# A nanobody on a PadR-family regulator: reading an interface one substitution at a time

## The two sequences

The target is a PadR family transcriptional regulator from Cytophagales, possibly only one domain of it. Proteins of this family are bacterial regulators that bind DNA.

Target: MTTKGNYLGEFEELVLVSVAALMDEAYGVSIMNYIATEAGRDVNISAVHEVLKRLQRKGYLKSRMGGATQERGGRRKRYFNLTVSGRKNLEEAIRTKLQLYKQVPNFSLKLT

The binder is a nanobody of 112 residues, numbered straight along the chain rather than by an antibody scheme.

Starting binder: EVQLVESGGGLVQAGGSLRLSCVASGITVGTSGLAWYRQPPGNERDWVATIAKRITNYADSVKGRFTVSRDNAKNTLYLQMNSLEPEDTATYYCWDYRNKIWGQGTLVTVSS

Structure prediction before any mutation:
């Protein structure tokens, strides 16, 4: 464990921003599907759950249990939201990339 | 404005088949990340299927029985449901991941 090793990995960052974008609807399956539809990446559910656990241990996510379901096994969904720390770290990571991008000569990125 | 309108629900005998439609406006179905969800009586909405560019995912409970597809000319998303069981009884909803818009839902009742 090192303080210098607290940077978000690329996939951790992708999951964290997906949780933010999904607001109150973020759970393992919805995150996996959001990444598939919006980032075009076919990730497996195990990888998503592993990253969610890691982000929660870092204090970037908090969770709650959802209501009743009829799915086989009757398991309730575990929903995730960003903590204040999680949002701050995500915003810092994004802002850093944008600052560096602005220094790239003759490069144009449209987000519309 | 984005709108999703589901139809095709109804009463069907166990073992039967039904095809649901979701007609979209304000988005292009062929390039959108879309999903079917269902809400059994007294329960949360459960994910059923997602379609994106080259990725299609299904909930384990419907794999092999349900097929999601789209018709770009009609700007419509479909859910073909085969081998229906009483546990498939729910209100079925169409979902747009980008705009975070639900349709109004269409009720499917499967009798034994």

Both the structures and the verdicts below are computed: each statement about binding rests on a score for a modelled interface, and nothing was measured.

## The site on the target

The nanobody sat on two patches of the target. One was helical, running from Ala21 to Glu38 and on to the loop at Arg41, Asp42 and Val43. It offered small residues (Ala21, Ala36), polar ones (Asn33, Thr37), an aromatic ring (Tyr34) and two acids (Glu38, Asp42). The other comprised the loop from Gly66 to Glu71, with Lys77 and Tyr79 nearby.

The binder's framework covered the second patch. Its Asn43 hydrogen-bonded to the backbone of the target's Thr69, and its Glu44 formed a salt bridge with the target's Lys77. The CDRs covered the helical patch: Thr50 and Tyr97 lay against the target's Asn33, and Arg98 formed a salt bridge with the target's Glu38.

Each design below was built on the best one so far, called the reference, and replaced it only by scoring above it.

## CDR3 beside Ala21 and Glu38

The first design carried two CDR3 substitutions, Arg98 to Asn and Lys100 to Tyr. It was predicted to bind far more weakly than the reference. Arg98 had paired with the target's Glu38, while Lys100 only grazed Ala21 and Tyr34. The model placed neither new residue reliably, but asparagine has no charge to offer Glu38, which may have contributed.

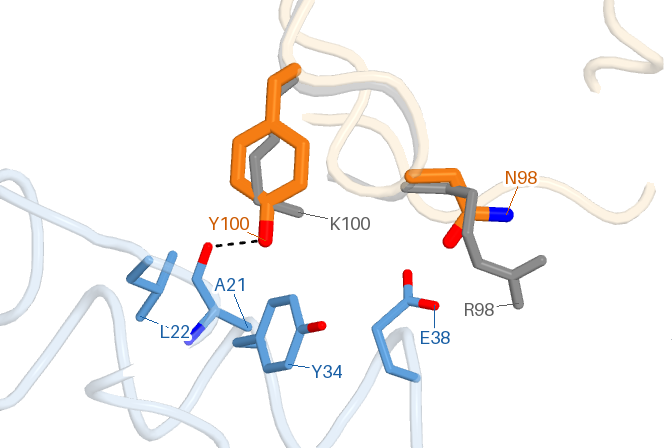
Lys100 to Tyr and Arg98 to Asn near the target's Ala21, Leu22, Tyr34 and Glu38, with old side chains gray, new ones orange and target residues blue. Each close-up shows one of several predicted models, with close polar atoms joined by dashes; only those that persist from model to model count as bonds in the text.

Lys100 to Tyr came next in different company: Ile51 to Glu and Arg54 to Asn, both in CDR2. The design scored far below the reference. All three original residues had made only glancing contact, with the target's Thr37 (Ile51), Gly40 (Arg54), and Ala21 and Tyr34 (Lys100). Those slight contacts do not explain so large a drop, and the variant's own placement was uncertain.

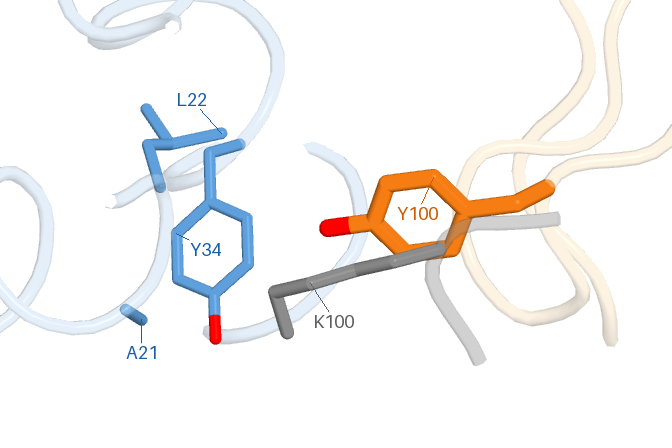
Lys100 to Tyr near the target's Ala21, Leu22 and Tyr34.

## CDR1 and CDR2 along the Asn33 to Asp42 stretch

The following design combined Gly33 to Asn in CDR1 with Thr50 to His in CDR2. It was inferior by a wide margin. Gly33 had skimmed the target's Thr37, and Thr50 had rested on Asn33. No dependable pose emerged for the pair. One possible reason is that glycine has no side chain, so asparagine added bulk where the chains already ran close.

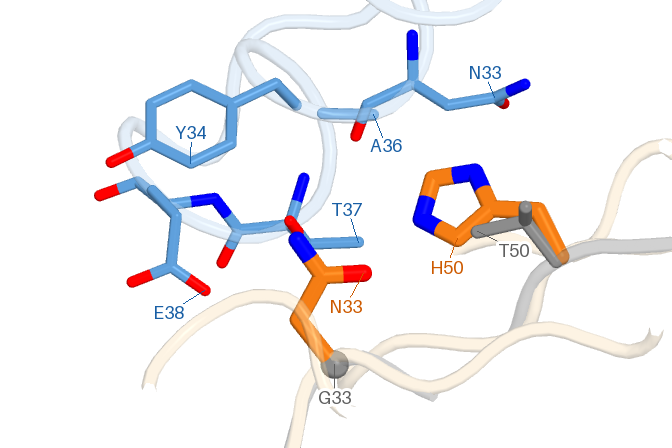
Thr50 to His and Gly33 to Asn, laid onto the earlier design's pose, near the target's Asn33, Tyr34, Ala36, Thr37 and Glu38.

Three substitutions then came together: Arg54 to Leu and Asn57 to Val in CDR2, and Tyr97 to Gln in CDR3. The result was predicted to bind far more weakly. Of the three original residues, Tyr97 had the most to lose, since its ring lay across the target's Asn33, Tyr34 and Thr37. Glutamine has no ring to cover them, a likely but unisolated cause, and its position could not be modelled with confidence.

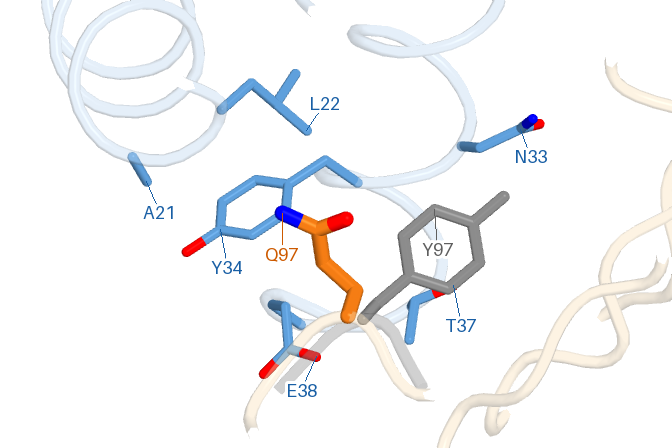
Tyr97 to Gln near the target's Ala21, Leu22, Asn33, Tyr34, Thr37 and Glu38.

Ala52 to Phe and Asn57 to Asp, both in CDR2, formed the next design, which again fell far below the reference. Ala52 had touched the target's Thr37, and Asn57 had brushed Met32, Asn33, Ala36 and Asp42. Aspartate at position 57 would bring a negative charge towards the target's own Asp42, an unfavorable match that may have hurt. The new contacts remained unclear.

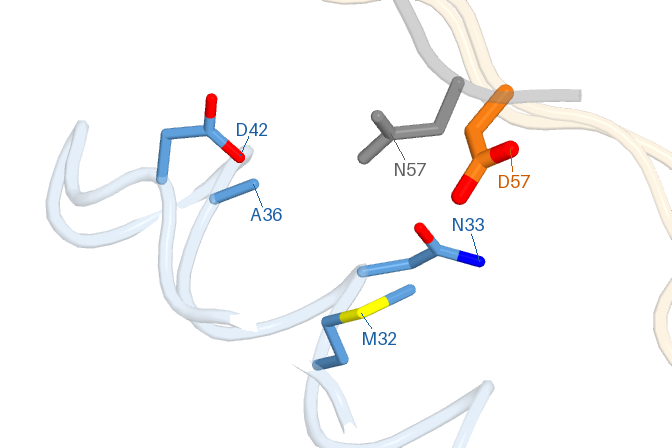
Asn57 to Asp near the target's Met32, Asn33, Ala36 and Asp42.

Another design paired Gly33 to Leu with Asn57 to Tyr. By the score it was far inferior. Both original residues had made light contact only, Gly33 with the target's Thr37 and Asn57 with the stretch from Met32 to Asp42. Added bulk at position 33 is again a plausible problem, though without a trustworthy pose it stays a guess.

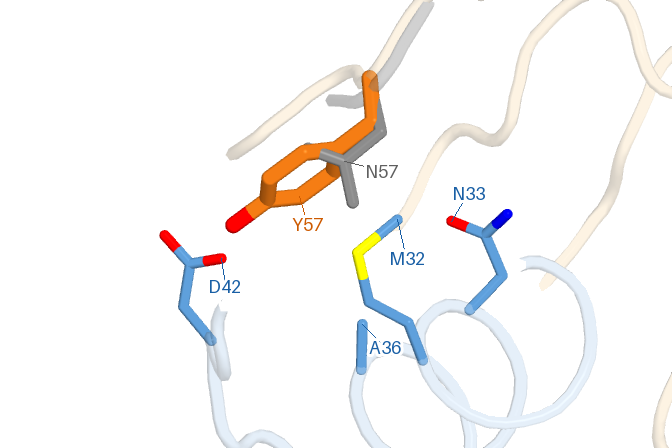
Asn57 to Tyr, laid onto the earlier design's pose, near the target's Met32, Asn33, Ala36 and Asp42.

## Position 50 beside Asn33 and Ala36

Two CDR2 substitutions followed, Thr50 to Phe and Arg54 to Thr. This design was predicted to bind more tightly and became the reference, carrying Phe50 and Thr54 forward. Phe50 covered the target's Ala36 as well as Asn33, and the binder's Tyr97 gained a hydrogen bond to Asn33 and contact with Ser30. In exchange, the binder's Trp47 let go of Asn33 and Ala52 loosened from Thr37. Phenylalanine's larger nonpolar surface probably suited Ala36. Thr54 made no lasting contact, but its share was not tested separately.

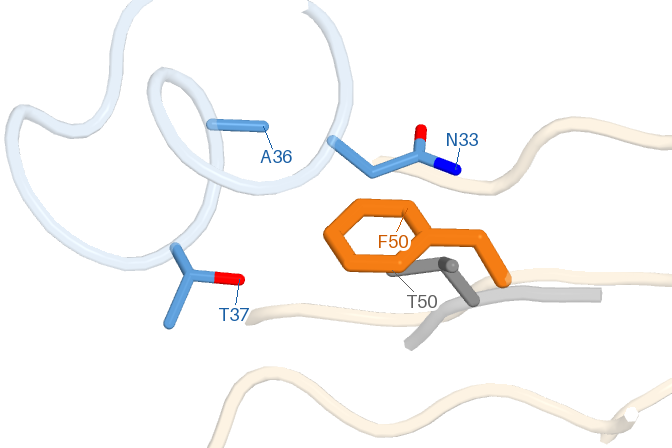
Thr50 to Phe near the target's Asn33, Ala36 and Thr37.

On that reference, the next design carried Phe50 to Tyr, Ala59 to Leu and Arg98 to Leu. It scored far below. Phe50 had covered the target's Asn33 and Ala36, Ala59 had skimmed Glu71, and Arg98 had held Glu38. Leucine at position 98 cannot form a salt bridge, which may account for part of the loss. How the new residues sat was unresolved.

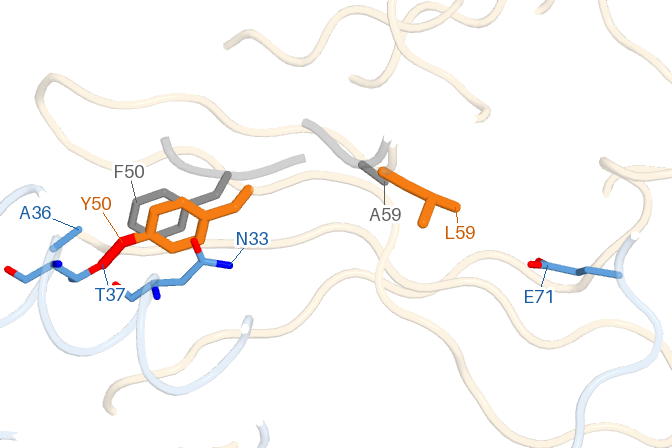
Phe50 to Tyr and Ala59 to Leu near the target's Asn33, Ala36, Thr37 and Glu71.

Phe50 to Tyr appeared again, now with Gly33 to Ala and Lys100 to Val. The design was far inferior. In the reference, Lys100 hydrogen-bonded to the backbone of the target's Ala21, and valine's side chain cannot replace that bond. This is a reasonable partial explanation, but the three substitutions cannot be separated and the pose was unreliable.

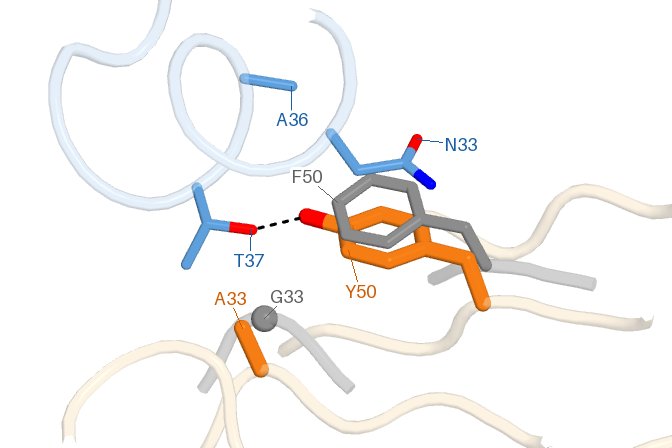
Phe50 to Tyr and Gly33 to Ala near the target's Asn33, Ala36 and Thr37.

Phe50 to Thr and Ala52 to Gly came next. The pair scored above the reference, so Thr50 and Gly52 were carried forward alongside Thr54. Position 50 returned to its starting residue, giving up the target's Ala36 but keeping Asn33. The binder's Trp47 regained Asn33, Asn57 formed a hydrogen bond to it, and Tyr97 reached Glu38 while losing its own hydrogen bond to Asn33. The smaller threonine may have made room for Trp47. Credit belongs to the pair, since neither substitution was tried alone.

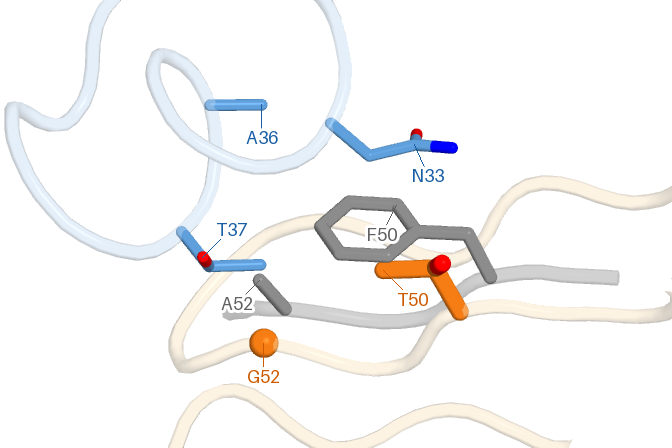
Phe50 to Thr and Ala52 to Gly near the target's Asn33, Ala36 and Thr37.

Thr50 to Gln was then joined by Arg98 to Glu. The prediction was far weaker binding. Thr50 had lain on the target's Asn33 and Arg98 had paired with Glu38. Glutamate at position 98 would set like charges near each other, a probable liability, although the variant had no settled position.

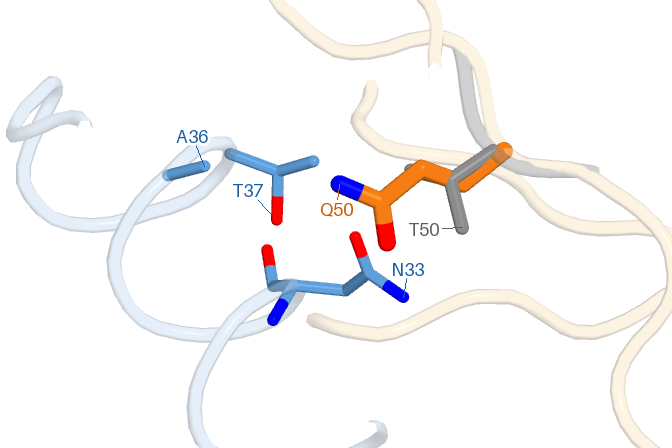
Thr50 to Gln, laid onto the earlier design's pose, near the target's Asn33, Ala36 and Thr37.

Attention shifted to CDR3 with Arg98 to Asn and Lys100 to Ile. This design ended far below the reference. The two original residues had anchored one end of the interface, Arg98 through the target's Glu38 and Lys100 through the backbone of Ala21. Neither replacement carries a charge, so the salt bridge could not survive. That fits the drop, even with the pose in doubt.

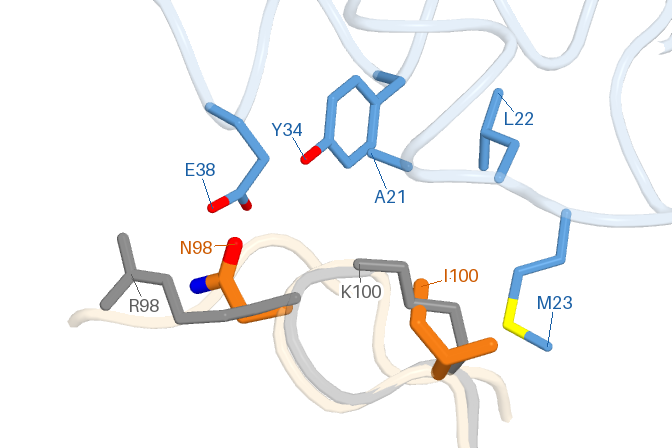
Lys100 to Ile and Arg98 to Asn, laid onto the earlier design's pose, near the target's Ala21, Leu22, Met23, Tyr34 and Glu38.

Gly33 to Ile and Thr50 to Asp made up another design, and it too was far inferior. Gly33 had passed lightly over the target's Thr37 and Glu38, while Thr50 had rested on Asn33. Isoleucine's bulk in place of glycine may have crowded the helix, but the model gave no firm placement to check this against.

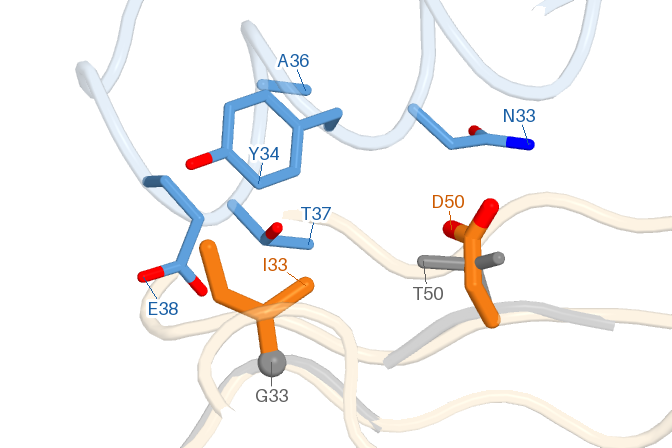
Gly33 to Ile and Thr50 to Asp, laid onto the earlier design's pose, near the target's Asn33, Tyr34, Ala36, Thr37 and Glu38.

## The CDR loops around Thr37 and Asp42

Gly52 to Ser and Tyr97 to Thr were combined next. The design was predicted to bind far more weakly, and this time the new contacts could be read. Ser52 gained a firmer hold on the target's Thr37, but Thr97 kept only Tyr34 and Glu38, giving up Asn33 and Thr37. The binder's Asn57 and Lys100 also lost their hydrogen bonds, to Asn33 and to the backbone of Ala21. The missing aromatic surface at position 97 is a likely contributor.

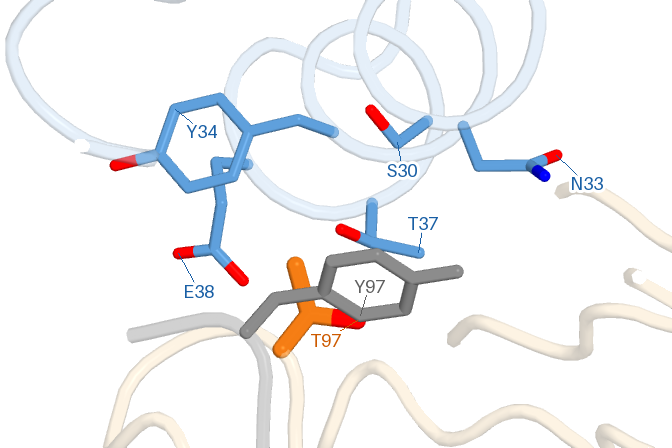
Tyr97 to Thr near the target's Ser30, Asn33, Tyr34, Thr37 and Glu38.

Gly33 to Tyr and Ile51 to Asn followed, scoring far below the reference. Tyr33 did find the target's Ala36, while Asn51 made no lasting contact. The whole binder, however, settled in a different pose. A new local contact therefore did not mean a better interface, and residue-by-residue comparison says little about the cause.

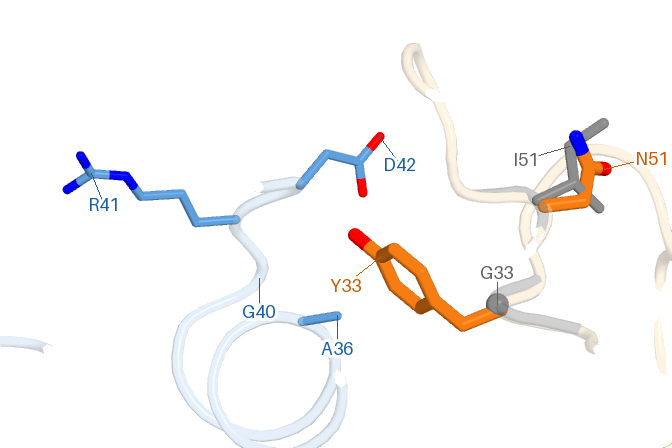
Gly33 to Tyr and Ile51 to Asn, with the old binder laid onto the new pose, near the target's Ala36, Gly40, Arg41 and Asp42.

The next design placed tyrosine at two positions, Asn57 to Tyr and Arg98 to Tyr. It was inferior by a large margin. Asn57 had hydrogen-bonded to the target's Asn33, and Arg98 had paired with Glu38. Tyrosine is normally uncharged, so losing the salt bridge is a sensible suspect. The new arrangement could not be trusted in detail.

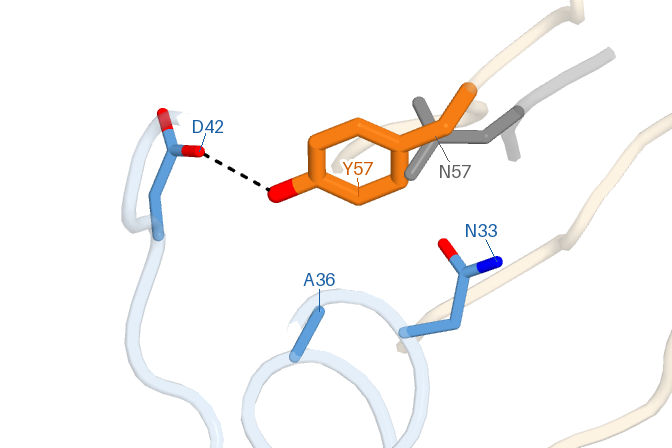
Asn57 to Tyr near the target's Asn33, Ala36 and Asp42.

Two small changes in CDR2 came next, Gly52 to Ala and Thr54 to Ser. Modest as they look, the predicted binding was far weaker. Ala52 sat more firmly on the target's Thr37 and the binder's Ile55 gained Asp42, but Tyr97 lost Glu38 and Lys100 lost its packing against Ala21. Position 54 touched nothing steadily before or after. These mixed contacts do not fully explain the size of the fall.

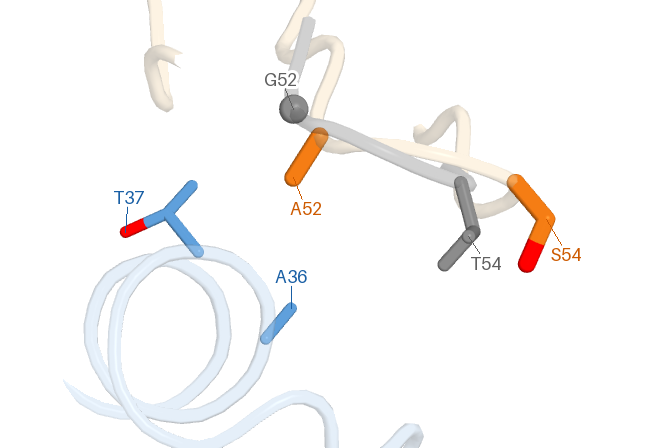
Gly52 to Ala and Thr54 to Ser near the target's Ala36 and Thr37.

Gly33 to Arg, Gly52 to Gln and Tyr97 to Ser were then made together. The design scored far below the reference. Tyr97 had spanned the target's Asn33, Tyr34, Thr37 and Glu38, a surface that serine is too small to cover. That probably mattered, but the two former glycines changed as well, and no reliable pose separates the effects.

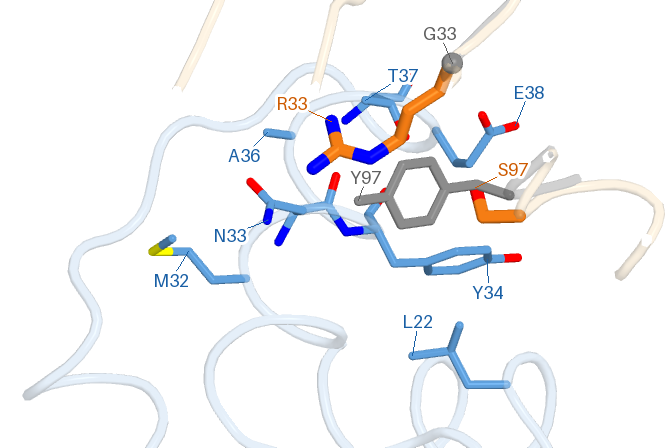
Tyr97 to Ser and Gly33 to Arg, laid onto the earlier design's pose, near the target's Leu22, Met32, Asn33, Tyr34, Ala36, Thr37 and Glu38.

Thr50 to Phe returned, now with Lys53 to Arg and Asn57 to Arg, all in CDR2. This design was superior by the score and became the reference with all three substitutions. Arg57 kept the hydrogen bond to the target's Asn33 and added a salt bridge with Asp42, a hydrogen bond to the backbone of Val43 and contact with Met32. Phe50 again covered Asn33 and Ala36, and Tyr97 regained Ser30 and its hydrogen bond to Asn33. Trp47 lost Asn33 and Tyr97 lost Glu38. Arginine's positive charge beside Asp42 is the clearest likely benefit, though it was not isolated. Arg53, like Lys53, made no steady contact.

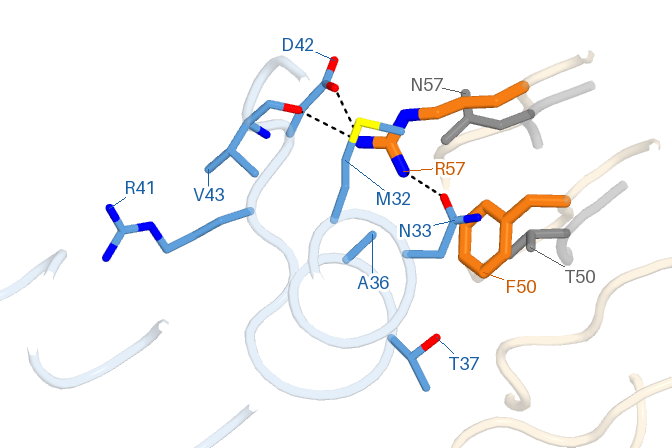
Asn57 to Arg and Thr50 to Phe near the target's Met32, Asn33, Ala36, Thr37, Arg41, Asp42 and Val43.

## The resulting binder

That last design was the best overall. It differed from the start by Phe50, Gly52, Arg53, Thr54 and Arg57, and was predicted to bind far more tightly than the starting nanobody.

Final binder: EVQLVESGGGLVQAGGSLRLSCVASGITVGTSGLAWYRQPPGNERDWVAFIGRTITRYADSVKGRFTVSRDNAKNTLYLQMNSLEPEDTATYYCWDYRNKIWGQGTLVTVSS

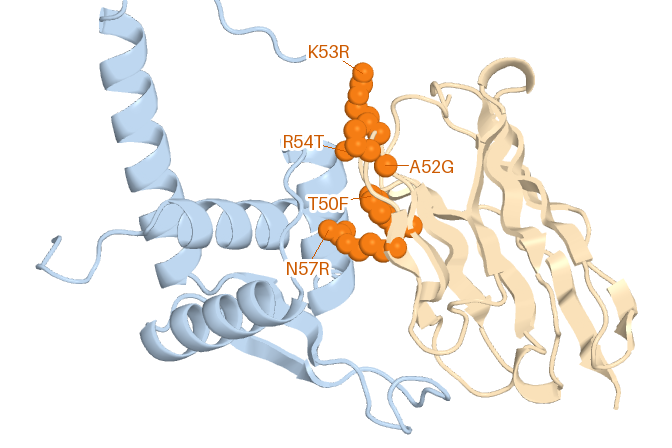
The whole final complex, with the target pale blue, the binder pale orange and the side chains that differ from the start as orange spheres.

## What this target wants from a binder

The predictions favor a positive charge at each end of the helical patch. Arg98 suits the target's Glu38: asparagine, leucine, glutamate and tyrosine there all appeared in designs that scored far lower. Arg57 suits Asp42, whereas valine, aspartate and tyrosine at that position came with losses. Lys100, which can reach the backbone of Ala21, is also worth keeping, as tyrosine, valine and isoleucine all accompanied large drops.

Between these charges, the predictions favor an aromatic residue at position 97. Tyrosine covered the target's Asn33, Tyr34 and Thr37, and designs with glutamine, threonine or serine fared far worse. At position 50, both phenylalanine and threonine featured in improved designs, so the better choice seems to depend on the neighbors. Tyrosine, histidine, glutamine and aspartate there were found only in losing combinations.

Close to the helix, small is safer. Every replacement of Gly33, from alanine to arginine, belonged to a design that fell far behind. Gly52 was part of an improvement, and later designs replacing it with serine, alanine or glutamine lost ground. More contact with Thr37 at position 52 did not rescue them.

Most of these lessons carry a shared doubt, because every design changed at least two residues at once. The framework contacts with the Gly66 to Glu71 loop and Lys77, led by Asn43 and Glu44, were never varied. The predictions give reason to preserve them, but no test of the alternatives.